Mutations at the interface of an antibody Fv and an antitoxin domain protein

A tryptophan on a helix, flanked by small aliphatic side chains and polar loops, is the most distinctive residue of the site considered here. It belongs to the target, an antitoxin Xre/MbcA/ParS-like toxin-binding domain-containing protein from Comamonadaceae. All structures are predictions, and all changes in binding are computed from them rather than measured.

Target sequence: MRMTSNQVLTHSALRAGALLGLSHAALAQALGLDQSTASAMEHGLAELQGDTPSGQLALTLIKIYQSLTANVGGDEQACKQWVCSHNTGLVGTPALLMQSEGGLNAVLAYLQSMDAPQGR

Starting Fv: VH: QVQLVQSGAEVKKPGSSVKVSCKASGGTFSSSFFSWVRQAPGQGLEYLGYIFLLRDVARYNQKFKGRVTITADKSTSTAYMELSSLRSEDTAVYYCARRDFNNYNIIQIEYWGQGTMVTVSS VL: DVVMTQSPLSLPVTLGQPASISCRSSQSDPSLLDVTVPYWFQQRPGQSPRRLIYKNSKRASGVPDRFSGSGSGTDFTLKISRVEAEDVGVYYCMQKRNHQATFGQGTKLEIK

Predicted starting complex, target first:
Amino acid sequence: MRMTSNQVLTHSALRAGALLGLSHAALAQALGLDQSTASAMEHGLAELQGDTPSGQLALTLIKIYQSLTANVGGDEQACKQWVCSHNTGLVGTPALLMQSEGGLNAVLAYLQSMDAPQGR
Amino acid sequence: QVQLVQSGAEVKKPGSSVKVSCKASGGTFSSSFFSWVRQAPGQGLEYLGYIFLLRDVARYNQKFKGRVTITADKSTSTAYMELSSLRSEDTAVYYCARRDFNNYNIIQIEYWGQGTMVTVSS
Amino acid sequence: DVVMTQSPLSLPVTLGQPASISCRSSQSDPSLLDVTVPYWFQQRPGQSPRRLIYKNSKRASGVPDRFSGSGSGTDFTLKISRVEAEDVGVYYCMQKRNHQATFGQGTKLEIK
């Protein structure tokens, strides 16, 4: 059975949050969702929609995971450690920044700045 | 500068256990990953698991879960791999590998030990 | 379970000629999170493995520029532009996913 695009988005966002080590509360805050909606999503009772603000935040979170895991070579513990540690370049902890206004975009931009050309 | 020196070769009987050590020098031991990989004679590489000292987490290849234990002693800068209930098919060279990880710019440097031959025979 | 499949398993090459080793991941994940980042290792006879390529295409320190990695999705390639005598050995691709590392079967490179 093929999942719909909203089902893929929802599944991917939940997995990205778990792989990054975000608590359920932190994930809900990052996506701009109340806790009851986030709980419903975890139980398959609600879905993100790509054209909503929360759906767009979820796409950004997925891009953060993709960029981070590429940078650490697929190491889940390195991803979690990065997310929970203070980062002087971001002047903050990525997990906390992701929960703030514009924070997901700031974290993504930081990660993308580290995709320097080969030959360094 | 960074070196990994493993314990010497071992000959073991079936049903016993072996504990291989991997002593690290240089770098920052407490923030490193230590992985264990084995290679049976004439065969390819097989992953056993790792320990990440900074988060105090060990993870194992499901094939070996229940028989392999990976630990470390920060006071001696030594990682250990213990394999229990040994069988003849566990005869292999056991390698440790260390990876140092920098959170700021996500740089990784990898080092390998010389290998430890473990022979399981009656 | 992820399986990494290498081709060929045996690769006789004339000195100075190019060599190419393929690696395919069996990964099948319907999520948007499917990012495969292969590593390449070399093991010379009687030595420990060493990392050649990480992050798909980046050479590890001290690796000559005749080695290159490429590929995307599930298909990856290691190339040696001009094989030298010191390149004899077994080459492994590897992928890390979900706390586990999976090696390919190995490709034995030898001089004809």

Binder residues carry the prefix HC or LC for the heavy or light chain, and are numbered sequentially along each chain. Residues without a prefix are the target's. In the starting model, the heavy chain covers the helix running from Q77 to the tryptophan, W82, while CDR-L1 lies against the helices bearing S12 and Q66.

Round 1 makes the mutation LC L33→R, and the design ranks lower than the start. The leucine, in CDR-L1, rests against target S12, R15, A16, I62 and Y65, whereas the arginine variant cannot be placed reliably. A largely nonpolar patch probably suits leucine better than a charged side chain, particularly beside the like charge of R15. The start remains the running best.

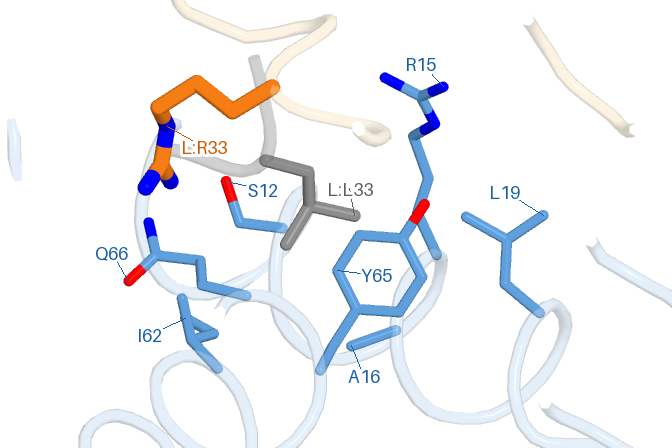
LC L33→R overlaid on the earlier pose, with the old side chain gray, the new one orange and target residues, including S12, R15, A16 and Y65, blue. In every panel, a dashed line is a polar contact in that particular model; a bond that most other predictions lack is treated as absent in the text.

In round 2, LC N56→V has a positive predicted effect and is carried forward. Neither side chain at this CDR-L2 position makes a persistent contact with the target, and LC V37 loses its packing against G73. The contacts do not explain the gain.

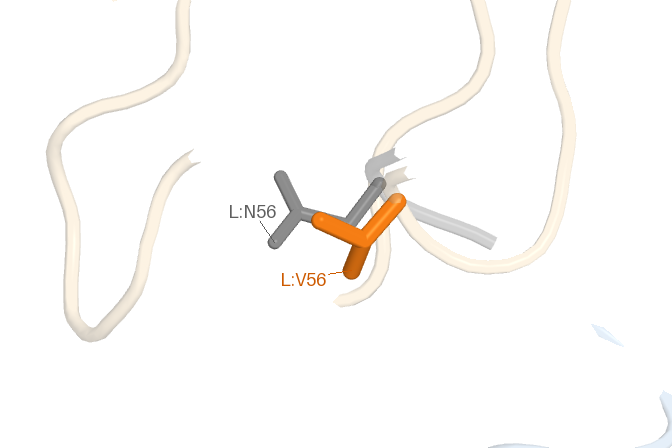
LC N56→V, with no target residue near enough to draw.

Round 3 tests HC Y104→N, which leaves the ranking essentially unchanged. In CDR-H3, the tyrosine lies against target G89 and hydrogen-bonds through its backbone to Y110. Asparagine instead bonds to N87 and T88, including the T88 backbone. The small amide suits this polar loop, but the exchange appears even, and it is not kept.

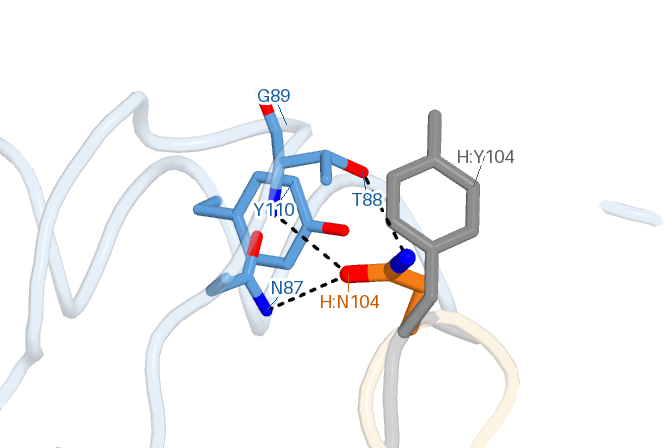
HC Y104→N beside target N87, T88, G89 and Y110.

Round 4 combines HC Y104→N with LC P38→M, and the pair ranks higher, becoming the running best. The asparagine again bonds to N87 and T88, this time retaining the backbone bond to Y110. LC position 38 has no lasting target contact before or after, but nearby LC V35 and LC V37 gain packing on A70 and G73, and HC R99 bonds to the V72 backbone. Some contacts lapse, including that of LC L33 with I62. Since the asparagine alone is neutral, the methionine seems to contribute, by itself or in combination, perhaps because removing proline lets CDR-L1 settle differently.

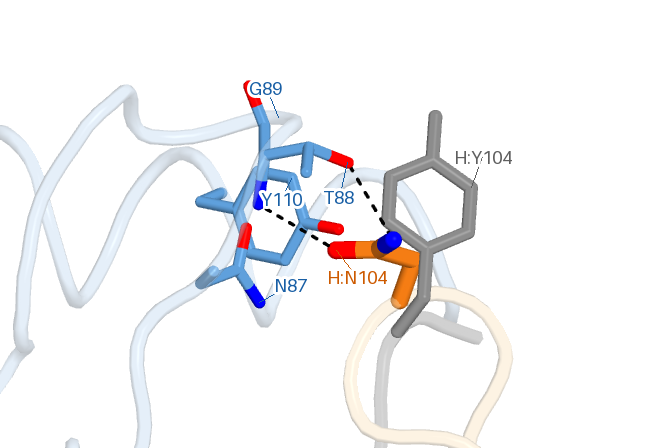
HC Y104→N with target N87, T88, G89 and Y110 around it.

For HC F101→T with LC L33→S, in round 5, the predicted effect is strongly negative. In the running best, the CDR-H3 phenylalanine covers target A78, Q81 and W82, and the leucine covers S12, R15, A16 and Y65. The variant has no dependable pose. Small hydroxyl-bearing side chains would plausibly leave both patches underfilled, though the two losses cannot be separated.

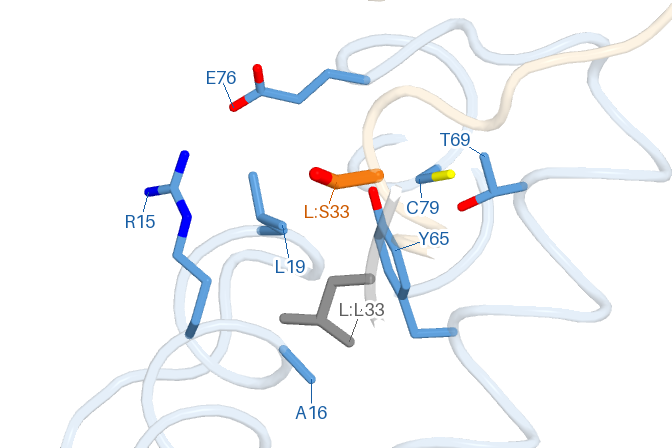
LC L33→S laid onto the earlier pose, near target R15, A16, L19 and Y65.

Round 6 brings HC I109→P, LC V56→N and LC N98→G, and ranks higher. All three are kept, undoing the mutation of round 2. Only the glycine, in CDR-L3, engages the target: where asparagine grazes G74, it forms a hydrogen bond between the two backbones, possibly because it can approach more closely. Target D75 trades its salt bridge with HC R99 for a hydrogen bond and packing with HC Y50, while HC N104 loses its bond to Y110 and HC I106 its contact with W82. No single mutation can be credited.

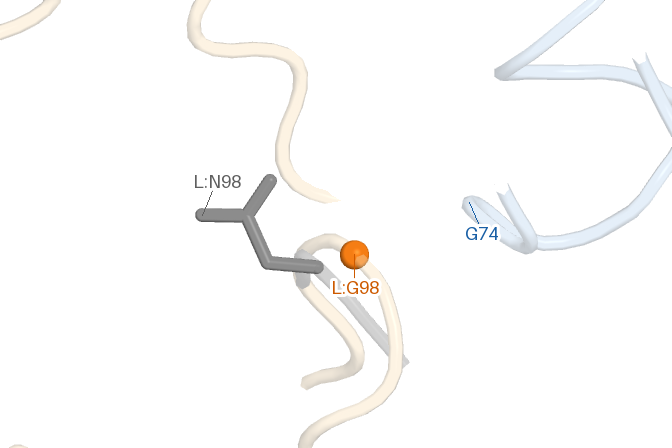
LC N98→G next to target G74.

In round 7, HC L54→Y and LC L32→Y together have a positive predicted effect and enter the running best. At HC position 54, in CDR-H2, tyrosine lies against target Q81 just as leucine does. At LC position 32, leucine by now offers only a backbone bond to Q66. Tyrosine keeps that bond, packs against V8, S12 and I62, and hydrogen-bonds to S12. A ring with a hydroxyl suits such a mixed surface, but the new contacts do not establish which tyrosine supplies the gain.

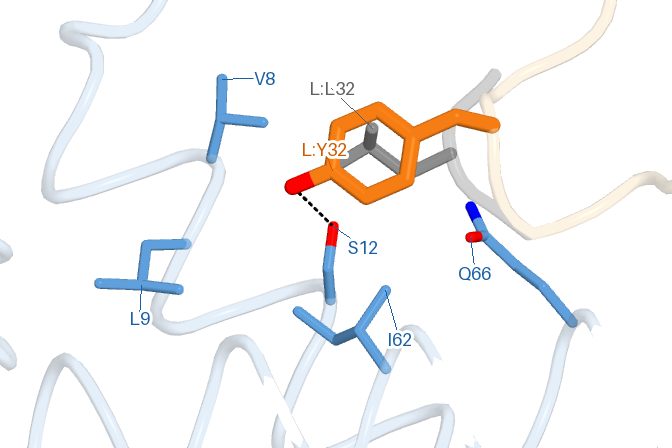
LC L32→Y among target V8, L9, S12, I62 and Q66.

Round 8 pairs the reversion HC Y54→L with HC I106→L, and the result ranks lower. Both positions keep their partners: Q81 for the first, and N71, V72, W82 and M114 for the second, in CDR-H3. Elsewhere, the losses include HC N103 packing on W82 and the bond from LC K96 to the G73 backbone. A smaller surface over Q81 or altered branching beside W82 could be responsible, and neither mutation is retained.

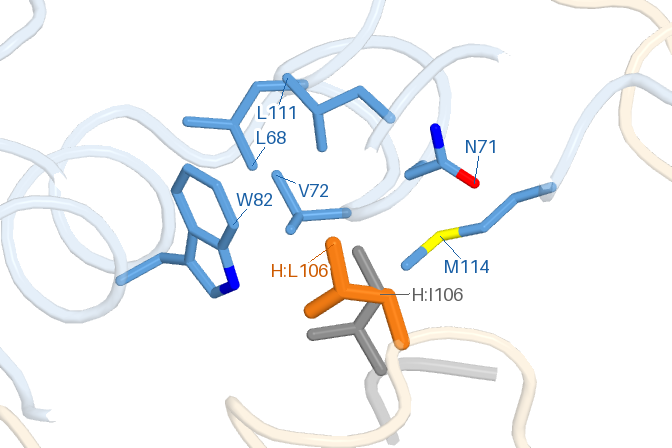
HC I106→L facing target N71, V72, W82 and M114.

The single mutation of round 9, LC V35→S, ranks far lower. Valine at this CDR-L1 position sits against target Q66 and T69, while serine holds no stable contact. Farther away, HC R55 loses its packing on K80 and LC K55 its bond to the M114 backbone. The valine's methyl groups probably help seat the loop on the helix in a way that a smaller, polar side chain cannot.

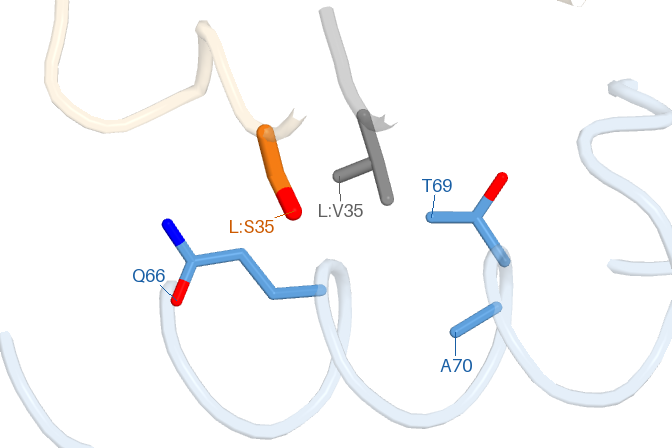
LC V35→S beside target Q66, T69 and A70.

Round 10 joins HC I106→L to LC Y32→L, with a roughly neutral predicted effect, so the running best stands. HC L106 touches N71, W82 and M114 but not V72, and HC I107 gains a contact with M114. LC L32 retains only the backbone bond to Q66. The tyrosine's extra contacts thus appear dispensable in this setting. Comparison with round 8, which shares HC I106→L, suggests that HC Y54 is the more valuable of the two tyrosines, although neither is tested alone.

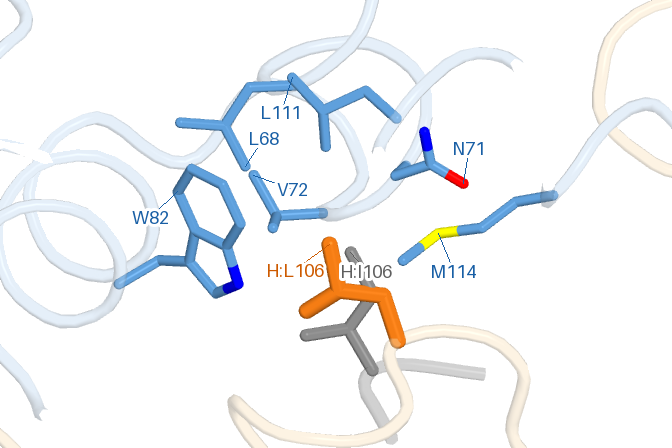
HC I106→L amid target L68, N71, V72, W82, L111 and M114.

With LC Y39→T, round 11 ranks lower. The tyrosine only brushes target G73, and threonine makes no sustained contact. Other changes appear in the heavy chain, where D75 switches from HC Y50 back to HC R99, and HC N103 stops packing on W82. The ring may support the arrangement of the surrounding loops, a role that its own target contact would not reveal.

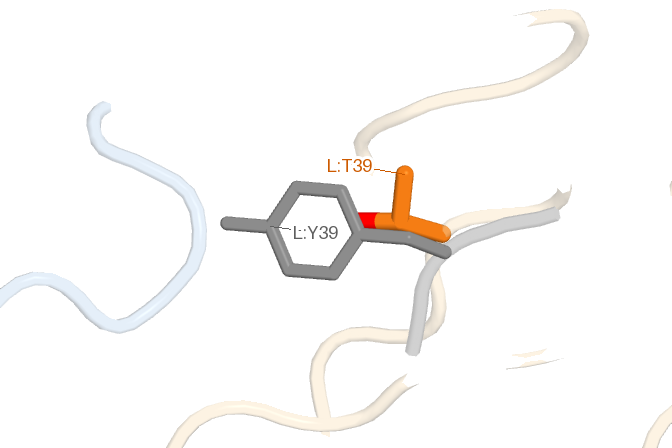
LC Y39→T, with the old binder laid onto the new pose and no target residue close enough to show.

Round 12 introduces HC F101→Y, LC Y32→F and LC L33→G, and the predicted effect is sharply negative. No trustworthy pose emerges, so only the earlier contacts guide interpretation. The mutations add a hydroxyl to the ring lying on A78, Q81 and W82, remove one near S12, and delete the side chain covering A16 and Y65. Losing the leucine is a likely contributor, given round 1, but it is not isolated here.

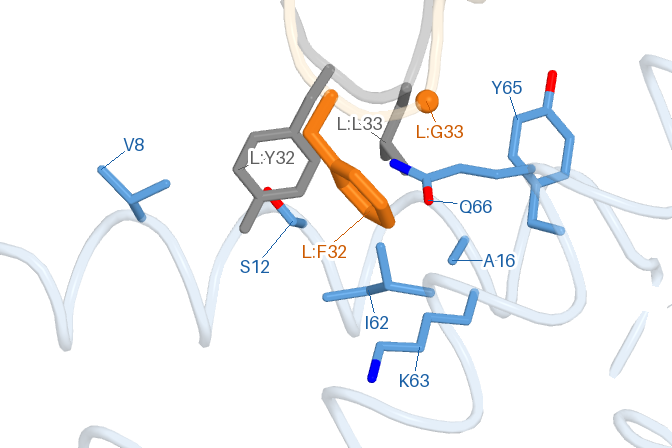
LC L33→G and LC Y32→F overlaid on the earlier pose, near target V8, S12, A16, I62 and Y65.

In round 13, the design carrying HC R55→Y, LC K96→Y and LC H99→Y ranks far lower. Before mutation, the CDR-H2 arginine hydrogen-bonds to target Q77 and Q81 and lies along K80. In CDR-L3, the lysine bonds to the G73 backbone and the histidine just reaches G74. The variant's placement is uncertain, but bulky rings may be poor substitutes for long, flexible hydrogen-bond donors.

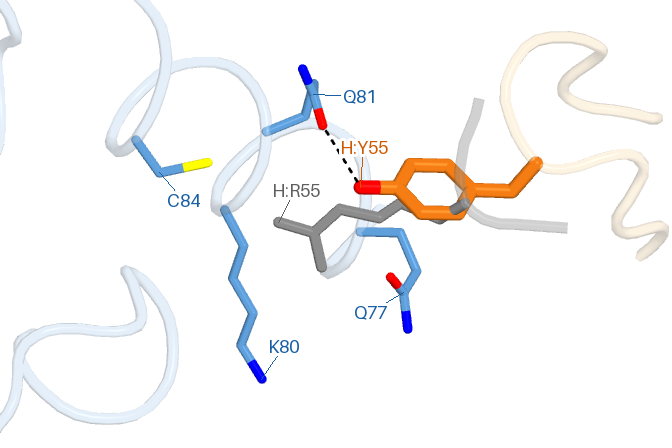
HC R55→Y near target Q77, K80, Q81 and C84.

Round 14 applies HC F52→R, HC N103→F and LC Y32→D, for a large negative predicted effect. In the running best, HC F52 rests on target Q77 and A78, and HC N103 packs against W82 and S85 while making backbone-mediated bonds with W82, H86 and N87. The variant yields no reliable pose. It puts charges at two aromatic packing positions and a large ring in a close polar network, any of which could be harmful.

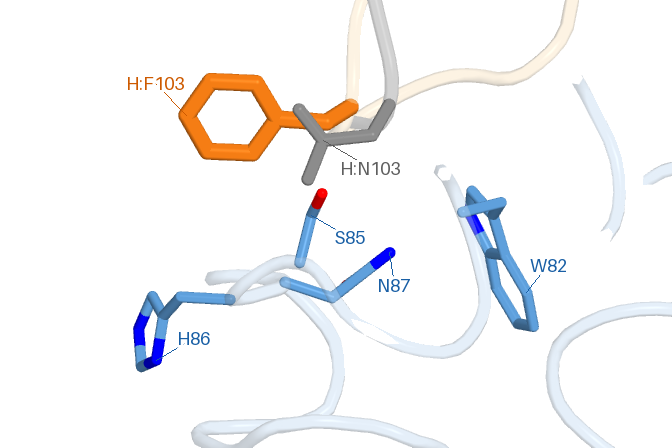
HC N103→F alongside target W82, S85, H86 and N87.

HC R55→L and HC I106→L, in round 15, rank far lower. HC L55 still touches Q77 and Q81, but cannot hydrogen-bond to their amides and no longer reaches K80. Nearby, HC F52 and HC V57 lose contact with Q77, and HC F33 with A78. HC L106 keeps the isoleucine's partners, and its milder outcomes in rounds 8 and 10 suggest that losing the arginine is the main cost.

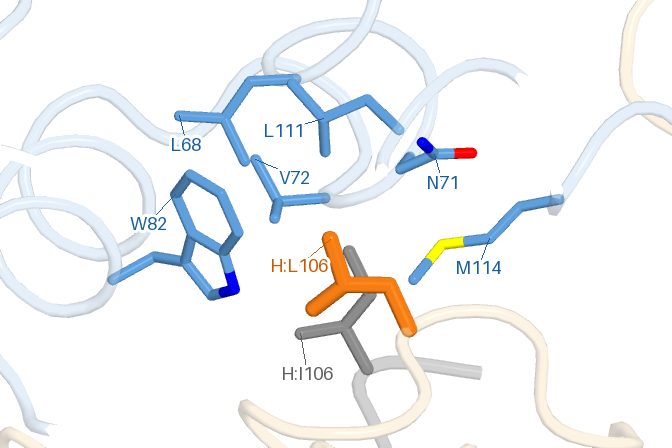
HC I106→L surrounded by target N71, V72, W82 and M114.

The best design overall is that of round 7, which ranks far higher than the start and has a confidently predicted interface. It carries HC L54→Y, HC Y104→N, HC I109→P, LC L32→Y, LC P38→M and LC N98→G.

Final Fv: VH: QVQLVQSGAEVKKPGSSVKVSCKASGGTFSSSFFSWVRQAPGQGLEYLGYIFLYRDVARYNQKFKGRVTITADKSTSTAYMELSSLRSEDTAVYYCARRDFNNNNIIQPEYWGQGTMVTVSS VL: DVVMTQSPLSLPVTLGQPASISCRSSQSDPSYLDVTVMYWFQQRPGQSPRRLIYKNSKRASGVPDRFSGSGSGTDFTLKISRVEAEDVGVYYCMQKRGHQATFGQGTKLEIK

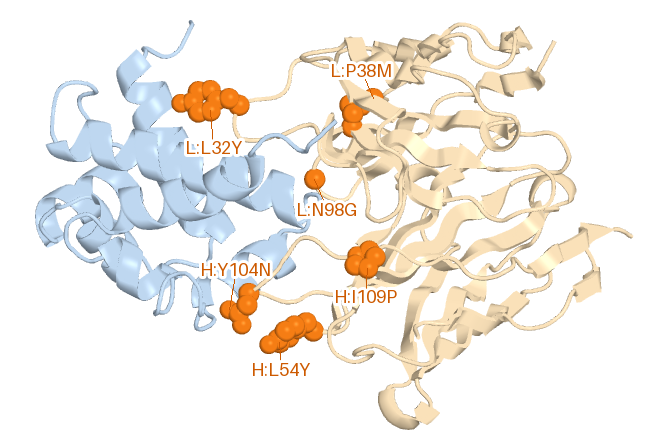
The whole final complex, with the target pale blue, the binder pale orange and side chains that differ from the start as orange spheres.

Against this target, the predictions favor aliphatic packing from CDR-L1: leucine at LC 33 against A16 and Y65, and valine at LC 35 against Q66 and T69. Single mutations support both, as well as the tyrosine at LC 39. On the evidence of combined mutations, they also favor a long hydrogen-bond donor, arginine, at HC 55 for Q77 and Q81, with aromatic rings at HC 52, HC 54 and HC 101 along the same helix. The best design places small amides at HC 103 and HC 104 by the S85 to T88 loop, a branched hydrophobic residue at HC 106 by W82 and M114, and glycine at LC 98 by G74. Methionine at LC 38 appears to help indirectly. The changes to avoid are charged or very small residues at the nonpolar packing positions, and replacements that remove the hydrogen bonds to Q77 and Q81.